# A Helical Minibinder on a Bacterial Tyrosine Phosphatase

A lone tryptophan stands out on the surface studied here, a broad aromatic face at the end of a helix, with a greasy loop on one side and acidic residues on another. It belongs to a protein-tyrosine-phosphatase from Spongiibacteraceae, the target. The binder is an 82-residue helical minibinder. Every structure and every verdict on binding below is computed; nothing has been measured.

Target sequence: MQENKKIGVLFVCLGNICRSPSAQGIFQHRVNEAGLADYFDVDSCGTAPFNVGKSPDPRALIATEKFGYDITDQIARQIDEADYERFEYIIPMDRKNMMSLTAWQPKGYAGEIELFMKYHPNNCGMTQIPDPYHEGAEKFFPIIETIEQASEGLLSYIREKHGI

Starting binder sequence: GDDEEDEELERRLRRLRREIRRARRNGELDEEAGERFYRELARLFWRNPRFDEPLFKYFPGDEDFADVLLDMIDEAEEILAQ

Computed backbone of the complex, before any changes:
């Protein structure tokens, strides 16, 4: 029968403590709700090494928990060459993340590297998910809502492309 | 060794500095060109911890790409002069 290689989805931001851990948790939740957990390999990482080994930012923990998501077990890590083999969907949050990922992209990478907001089903005038690191805690809540919508669109896109 | 890699990096940084300055003078440093120069610099610094600060300190969407790119090069050259 079918021995599916899992569909790899990697969320990437600068530090892997705010945006990409939230995206990972929210997307995984959507995958689980759809009964598709066995099809997906979901992770996140940062472009920068500065937070390696740290838990998500407390503000991200509070915001995701308020919306019903648990990201407490995540540990920040930096992107590695092996990620381009493991993940066929690599999802940067902003253009700086995109530029780094494409600069380091190995020749012959067959997957997709596209800004998360491209998958948002109802473009709200935003093309990027802004870095909330220097903002107050209240700025994290609209970001969670945006990530929810982009996650729904991404999951729909992948389901259609892979016939699941 | 490391000295050979540093000498080659120094040469590449000097070339990029000249190209960036020329593009600015000629009005050719639009967003696309700035992104190309940034990617060239990022590739040079990738996986070298000595250059993490210049590689990751600067934010996307800075108003003047040339100043950002030249600051990245200046910091890297200071590190190499170490």
């Amino acid at each position: 029968m079918q021995e599916n290689k899992k569909i790899g989805v990697l969320f990437v931001c600068l530090g892997n403590i705010c945006r990409s851990p939230s995206a990972q948790g929210i997307f995984q939740h959507r995958v689980n709700e759809a009964g598709l957990a066995d099809y997906f390999d979901v992770d996140s990482c940062g472009t920068a090494p500065f937070n390696v080994g740290k838990s998500p930012d407390p503000r991200a923990l509070i915001a995701t928990e308020k919306f019903g998501y648990d990201i407490t077990d995540q540990i920040a890590r930096q992107i590695d060459e092996a990620d381009y083999e493991r993940f066929e969907y690599i999802i940067p949050m902003d253009r700086k993340n995109m530029m780094s990922l494409t600069a380091w992209q190995p020749k012959g990478y067959a997957g997709e590297i596209e800004l998360f907001m491209k998958y948002h089903p109802n473009n709200c005038g935003m093309t990027q998910i802004p870095d909330p690191y220097h903002e107050g805690a209240e700025k994290f809540f609209p970001i969670i809502e945006t990530i929810e919508q982009a996650s729904e669109g991404l999951l729909s896109y992948i389901r259609e492309k892979h016939g699941i | 060794g490391d000295d050979e890699e540093d000498e080659e990096l120094e040469r590449r940084l000097r070339r990029l500095r000249r190209e960036i300055r020329r593009a600015r003078r000629n009005g050719e440093l639009d967003e696309e060109a700035g992104e190309r120069f940034y990617r060239e610099l990022a590739r040079l610094f990738w996986r070298n911890p000595r250059f993490d600060e210049p590689l990751f300190k600067y934010f996307p969407g800075d108003e003047d790409f040339a100043d950002v790119l030249l600051d990245m090069i200046d910091e890297a050259e200071e590190i190499l002069a170490q």

The tryptophan is the target's W104. In the starting model, the binder's W46 and F56 lie against it, and F56 also reaches the target loop T47, A48, P49 and F50. Binder helix 2 runs along the target's helical face: E31 and E35 form salt bridges with target R95, while Y38 and R39 cover target M99. At the edge, binder R47 pairs with target D80. Each trial alters the current lead, which changes only when a variant is predicted to beat it.

## 1. Trial 1: R47→Y/L55→F/F56→H

As a result of R47→Y/L55→F/F56→H, predicted affinity decreases by a wide margin, and the starting design remains the current lead. Before the change, R47 pairs with target D80, L55 lightly meets target K96 and W104, and F56 fills the space between the target's T47–F50 loop and W104. Afterwards the model cannot place the binder reliably, so no new contacts can be read. Histidine is more polar than phenylalanine and probably suits that greasy site less well, but the three mutations are not separated.

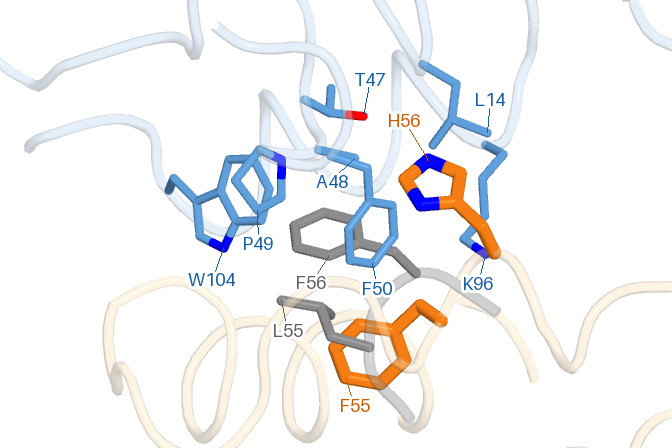
Close-up of F56→H and L55→F laid onto the earlier pose, with the old side chains gray, the new ones orange and target residues, including F50, K96 and W104, blue. Each close-up shows one of several predicted models, with close polar atoms joined by dashes; the description keeps to bonds found in a majority of the models.

## 2. Trial 2: R47→N

It is R47→N, a single mutation in the binder's loop after helix 2, whose consequences for binding are reported here: binding is predicted to worsen, and the current lead stays. R47 forms a salt bridge with target D80. Asparagine carries no charge and cannot replace that bridge, which is a likely reason for the loss. The variant's own pose is too uncertain to show what N47 does instead.

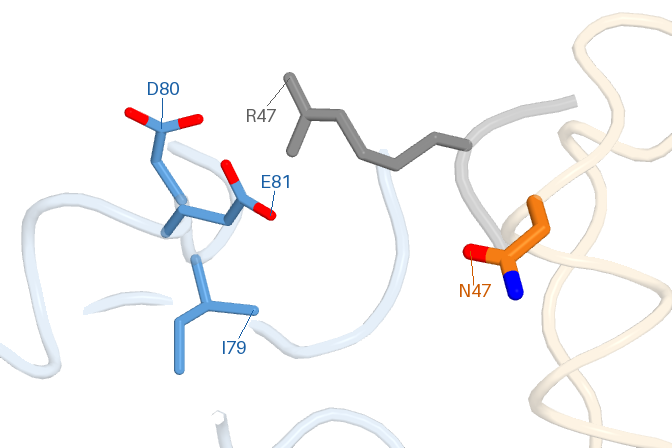
Close-up of R47→N laid onto the earlier pose, beside target I79, D80 and E81.

## 3. Trial 3: W46→D/P60→Q

W46→D/P60→Q — predicted call: far worse. The current lead is unchanged. W46, in the loop after helix 2, rests on target W104, whereas P60 has no lasting contact with the target. The model finds no dependable position for the variant. Aspartate is small, charged and without an aromatic ring, so it is a poor substitute against a tryptophan; that inference points to position 46, though P60→Q came with it.

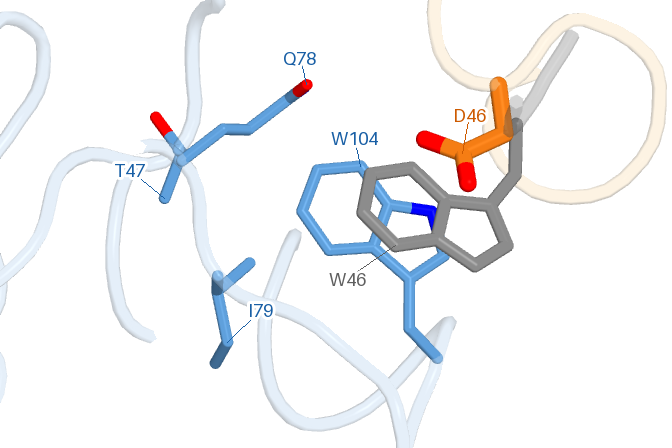
Close-up of W46→D laid onto the earlier pose, with target T47, Q78, I79 and W104.

## 4. Trial 4: R47→K/G61→E

Predicted change in binding for R47→K/G61→E: an increase. This variant becomes the current lead. K47 now forms a salt bridge with target E81 and lies against it, in place of R47's bridge to target D80. E61, where glycine touched nothing steadily, hydrogen-bonds to target Q128, and binder F56 additionally reaches target L14. Lysine keeps the positive charge that this acidic edge seems to favor. How much each mutation contributes is unknown.

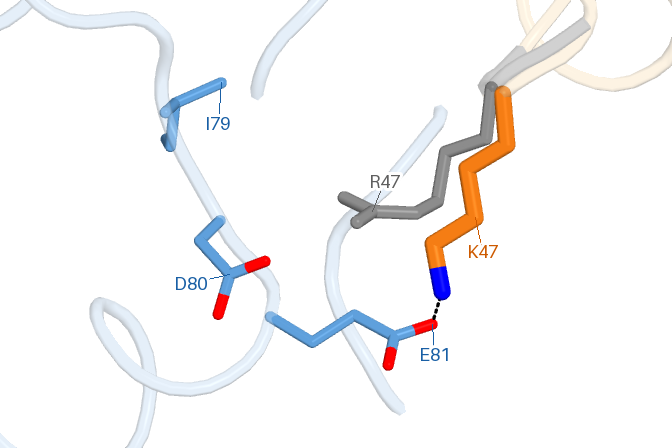
Close-up of R47→K beside target I79, D80 and E81.

## 5. Trial 5: R39→K

R39→K vs. the current lead: predicted equivalent. The lead therefore keeps R39. In helix 2, R39 lies over target M99, T102 and A103. K39 still covers M99 and A103, and it hydrogen-bonds to T102 rather than packing on it. Both side chains are long and positively charged, which probably explains why the exchange costs so little.

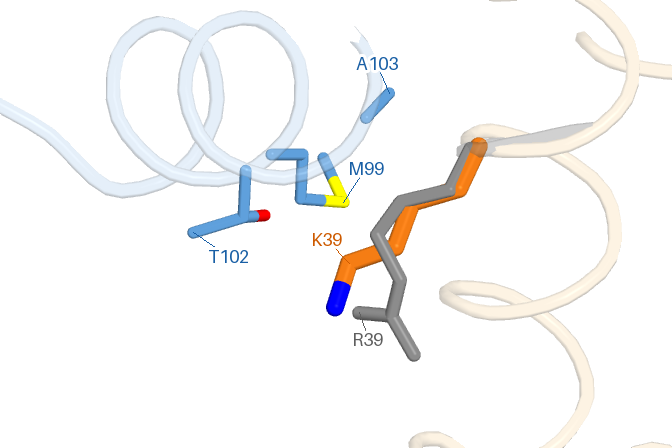
Close-up of R39→K over target M99, T102 and A103.

## 6. Trial 6: L55→M/E61→I

As a result of L55→M/E61→I, affinity is predicted to decrease sharply, and the current lead holds its place. L55, in helix 3, only grazes target W104, while E61 hydrogen-bonds to target Q128. The variant has no trustworthy pose. Isoleucine's side chain cannot form a hydrogen bond, so the link to Q128 is presumably lost; whether that or the methionine drives the result is left open.

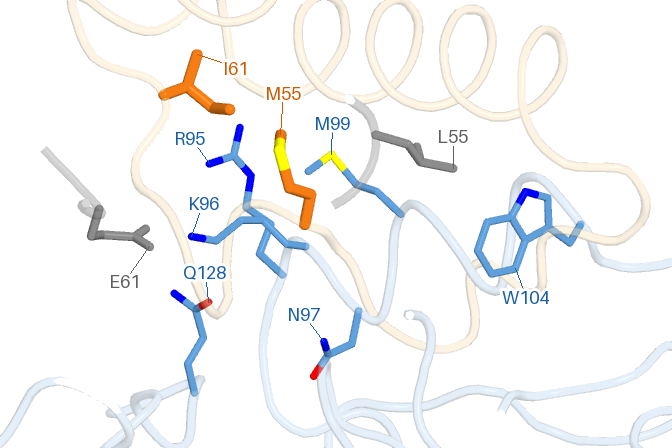
Close-up of L55→M and E61→I laid onto the earlier pose, near target R95, K96, W104 and Q128.

## 7. Trial 7: Y58→N

It is Y58→N, in the loop after helix 3, whose consequences for binding are reported here: binding is expected to worsen. The current lead stays. Y58 lies against target H134; N58 leaves it and makes only slight contact with target L14 and K96. Elsewhere, binder E35 stops packing on target R95. Asparagine is smaller and lacks the aromatic ring, which likely accounts for the thinner contact.

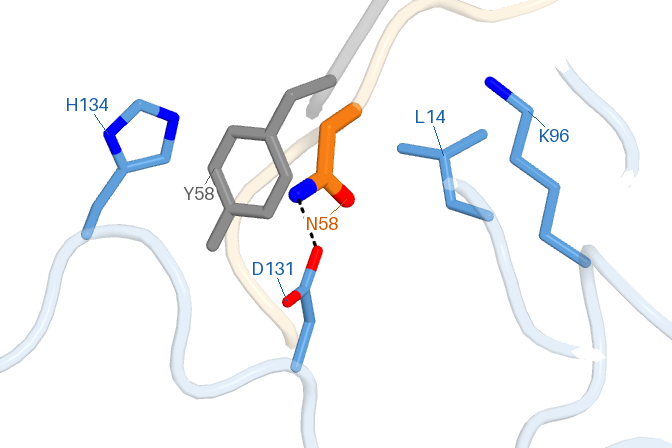
Close-up of Y58→N near target L14, K96, D131 and H134.

## 8. Trial 8: E31→Y/R43→K

E31→Y/R43→K — predicted call: worse. The current lead remains. In helix 2, E31 forms a salt bridge with target R95; Y31 still packs on R95 and hydrogen-bonds to it, but without a negative charge. The side chain of R43 hydrogen-bonds to the backbone of target A103, whereas K43 only packs there. E35 also loses its packing on R95. The missing charge pair is a plausible cause, but the two mutations cannot be told apart.

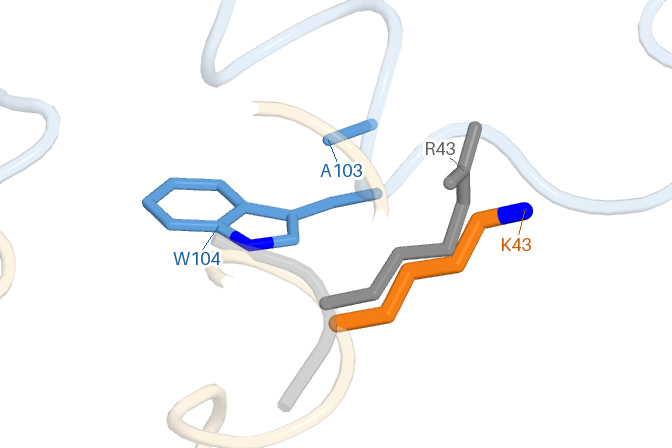
Close-up of R43→K beside target A103 and W104.

## 9. Trial 9: E35→F/R39→F

Predicted change in binding for E35→F/R39→F: a large decrease. The current lead is kept. E35 both bridges to and packs on target R95 and also covers M99; R39 lies over target M99, T102 and A103. With two phenylalanines, the model loses any settled pose. Phenylalanine cannot pair with the positive charge of R95, a likely part of the problem, although the pair of mutations hides each one's share.

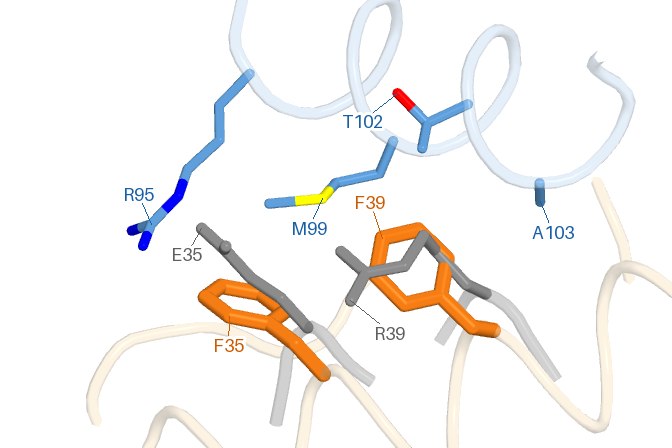
Close-up of R39→F and E35→F near target R95, M99, T102 and A103.

## 10. Trial 10: D52→L

D52→L vs. the current lead: predicted weaker. The lead does not change. D52, in helix 3, packs on target P49 and F50; L52 keeps P49 but gives up F50. Binder E35 again loses its packing on target R95. Leucine is greasier than aspartate yet gains no contact here, and these modest losses explain the result only in part.

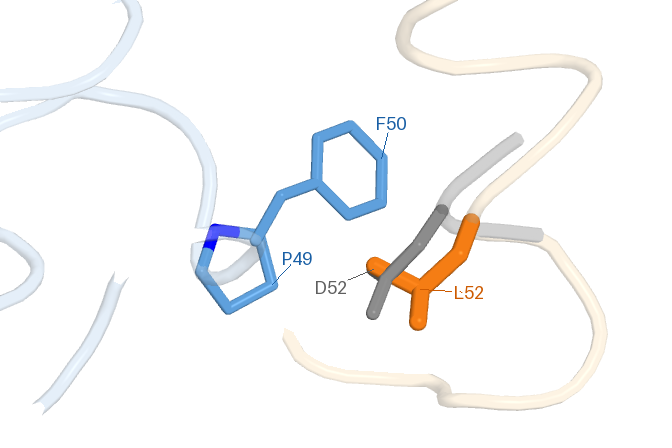
Close-up of D52→L beside target P49 and F50.

## 11. Trial 11: R39→K/A42→L/L55→M

As a result of R39→K/A42→L/L55→M, predicted affinity increases greatly, and this variant becomes the current lead. K39 behaves as it did in Trial 5. L42 keeps the backbone hydrogen bond to target W104 that A42 made and adds packing on target A103. M55 now packs on W104, where L55 only grazed it. Binder F56 gains a backbone hydrogen bond to target K96, and F59 settles on target R95. In exchange, E35's packing on R95 and F65's on M99 disappear. Because R39→K alone is predicted neutral, the larger greasy side chains at 42 and 55 are the likelier source, jointly or singly.

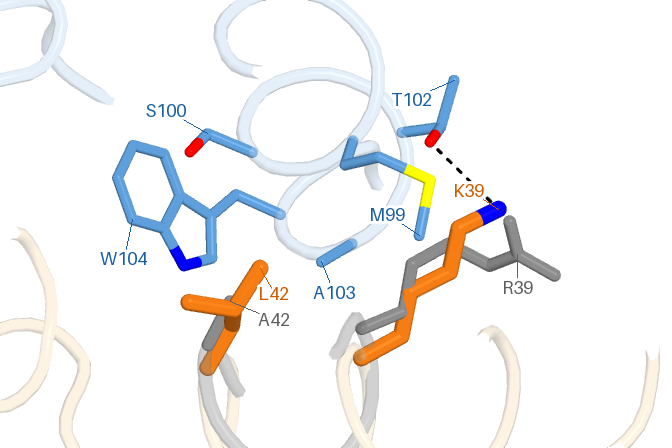
Close-up of R39→K and A42→L along target M99, S100, T102, A103 and W104.

## 12. Trial 12: F45→Y

It is F45→Y, in helix 2, whose consequences for binding are reported here: binding is predicted to worsen. The current lead stays. Neither F45 nor Y45 has a steady contact with the target, so the interface does not explain the loss. The mutation adds only a polar hydroxyl group, and its effect must be indirect.

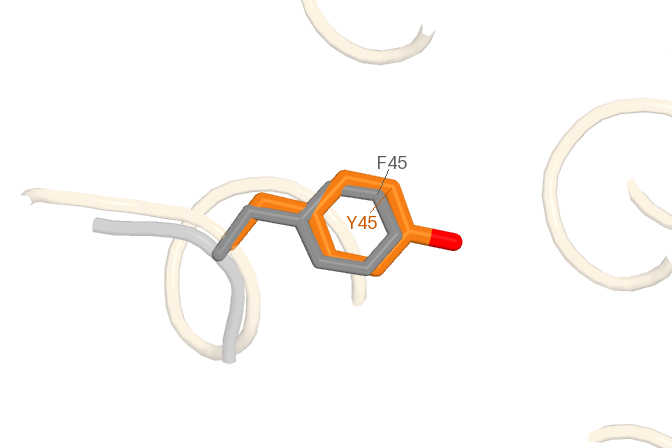
Close-up of F45→Y, with no target residue near enough to be drawn.

## 13. Trial 13: E35→D/L42→E/E61→K

E35→D/L42→E/E61→K — predicted call: far worse. The current lead is unchanged. E35 bridges to target R95 and covers M99, L42 packs on target A103, and E61 lightly touches R95. No reliable pose survives the change. Glutamate at 42 puts a charge where a greasy side chain met alanine, a probable handicap, but the shorter acid at 35 and the reversed charge at 61 may matter as well.

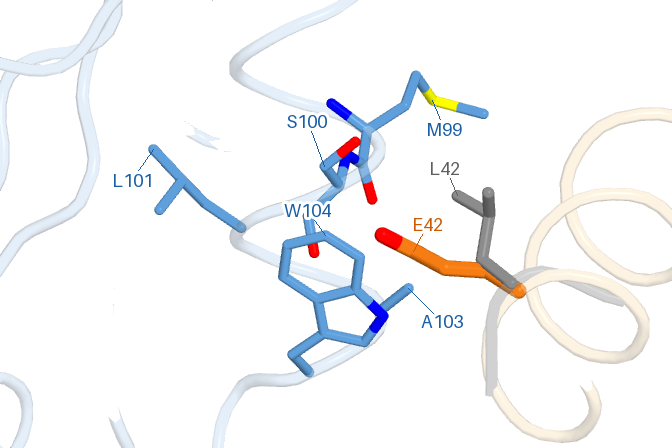
Close-up of L42→E laid onto the earlier pose, near target M99, A103 and W104.

## 14. Trial 14: F51→L

Predicted change in binding for F51→L: an increase. This variant becomes the current lead. Position 51, in helix 3, has no steady contact with the target before or after the mutation. The contacts therefore give no reason for the gain, which presumably arises within the binder itself.

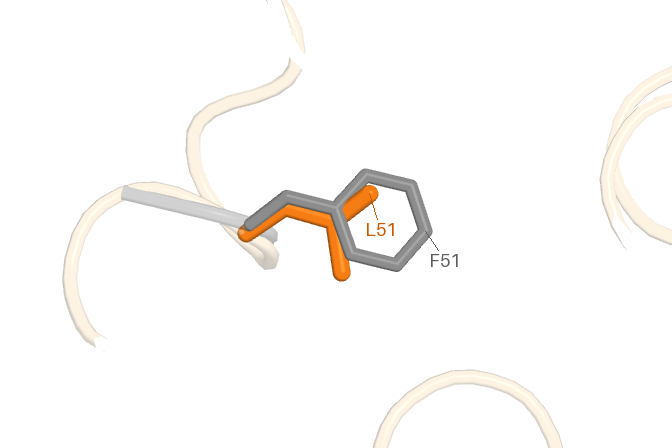
Close-up of F51→L, with no target residue near enough to be drawn.

## 15. Trial 15: F59→M

F59→M vs. the current lead: predicted weaker. The lead remains. F59, in the loop after helix 3, packs on target R95 and K96. M59 keeps K96, leaves R95 and turns to target M99 instead. Methionine has no aromatic ring to offer the positively charged R95, which may be why the trade is unfavorable.

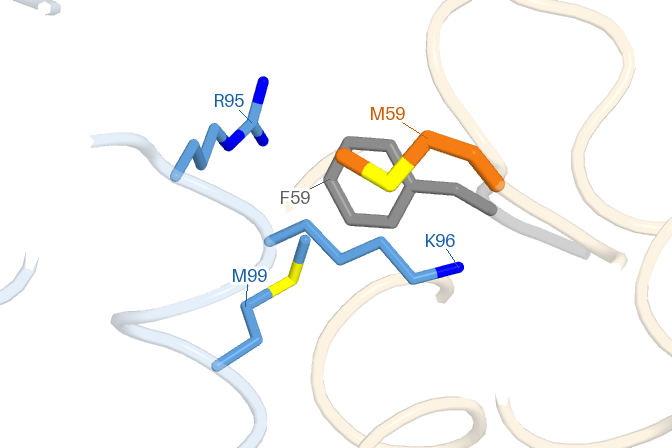
Close-up of F59→M near target R95, K96 and M99.

## 16. Trial 16: W46→R

As a result of W46→R, affinity is predicted to decrease severely, and the current lead stands. W46 packs on target W104; with arginine, the model has no secure pose to offer. Arginine is charged and lacks an aromatic ring, so it probably cannot replace the contact between the two tryptophans. Here the mutation is alone, so the loss belongs to position 46.

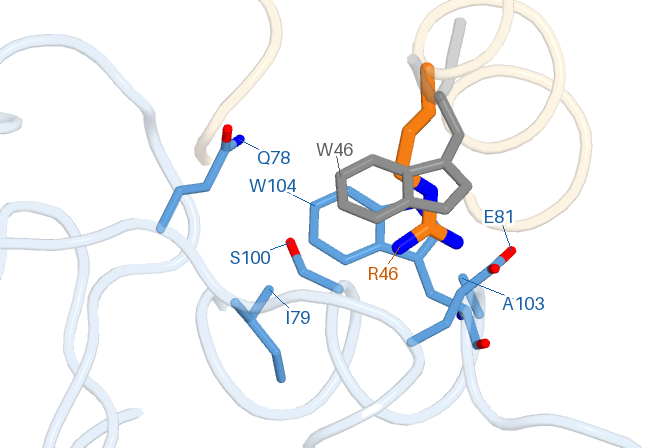
Close-up of W46→R laid onto the earlier pose, near target Q78, I79, E81 and W104.

## The best design

The overall best is the variant from Trial 14, predicted to bind far better than the starting design.

Final binder sequence: GDDEEDEELERRLRRLRREIRRARRNGELDEEAGERFYKELLRLFWKNPRLDEPMFKYFPEDEDFADVLLDMIDEAEEILAQ

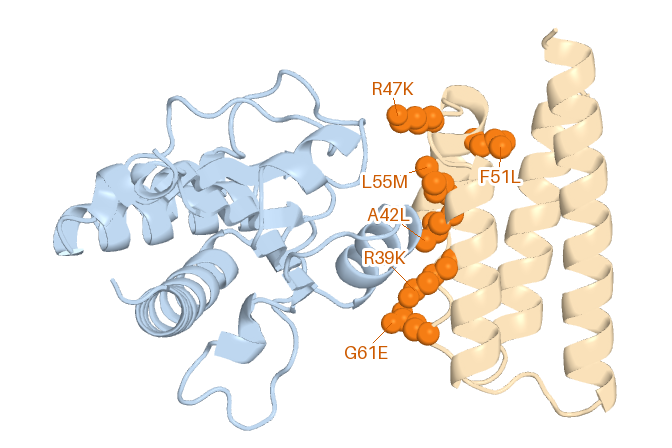
The whole final complex, with the target pale blue, the binder pale orange and the side chains that differ from the start shown as orange spheres.

## What this target wants from a binder

The predictions favor an aromatic anchor on target W104. W46 is the clearest case, since arginine alone ruins the prediction. F56 links W104 to the greasy L14 and T47–F50 surface, though its replacement was tested only in company. Methionine at 55 appears in both a failing and a successful combination, so its value depends on context or on its partners.

Along the helical face, acids at 31 and 35 suit target R95, and a long, positively charged residue at 39 suits M99, T102 and A103, with arginine and lysine about equal. Leucine at 42 looks favorable against A103 and glutamate does not, both judged from combinations. F59 is preferred over methionine beside R95 and K96, and D52 over leucine beside P49 and F50.

At the acidic edge of D80 and E81, position 47 calls for a positive charge; neutral asparagine is predicted to weaken binding. Finally, residues that never touch the target still count: the predictions favor phenylalanine over tyrosine at 45 and leucine over phenylalanine at 51, for reasons the contacts do not reveal.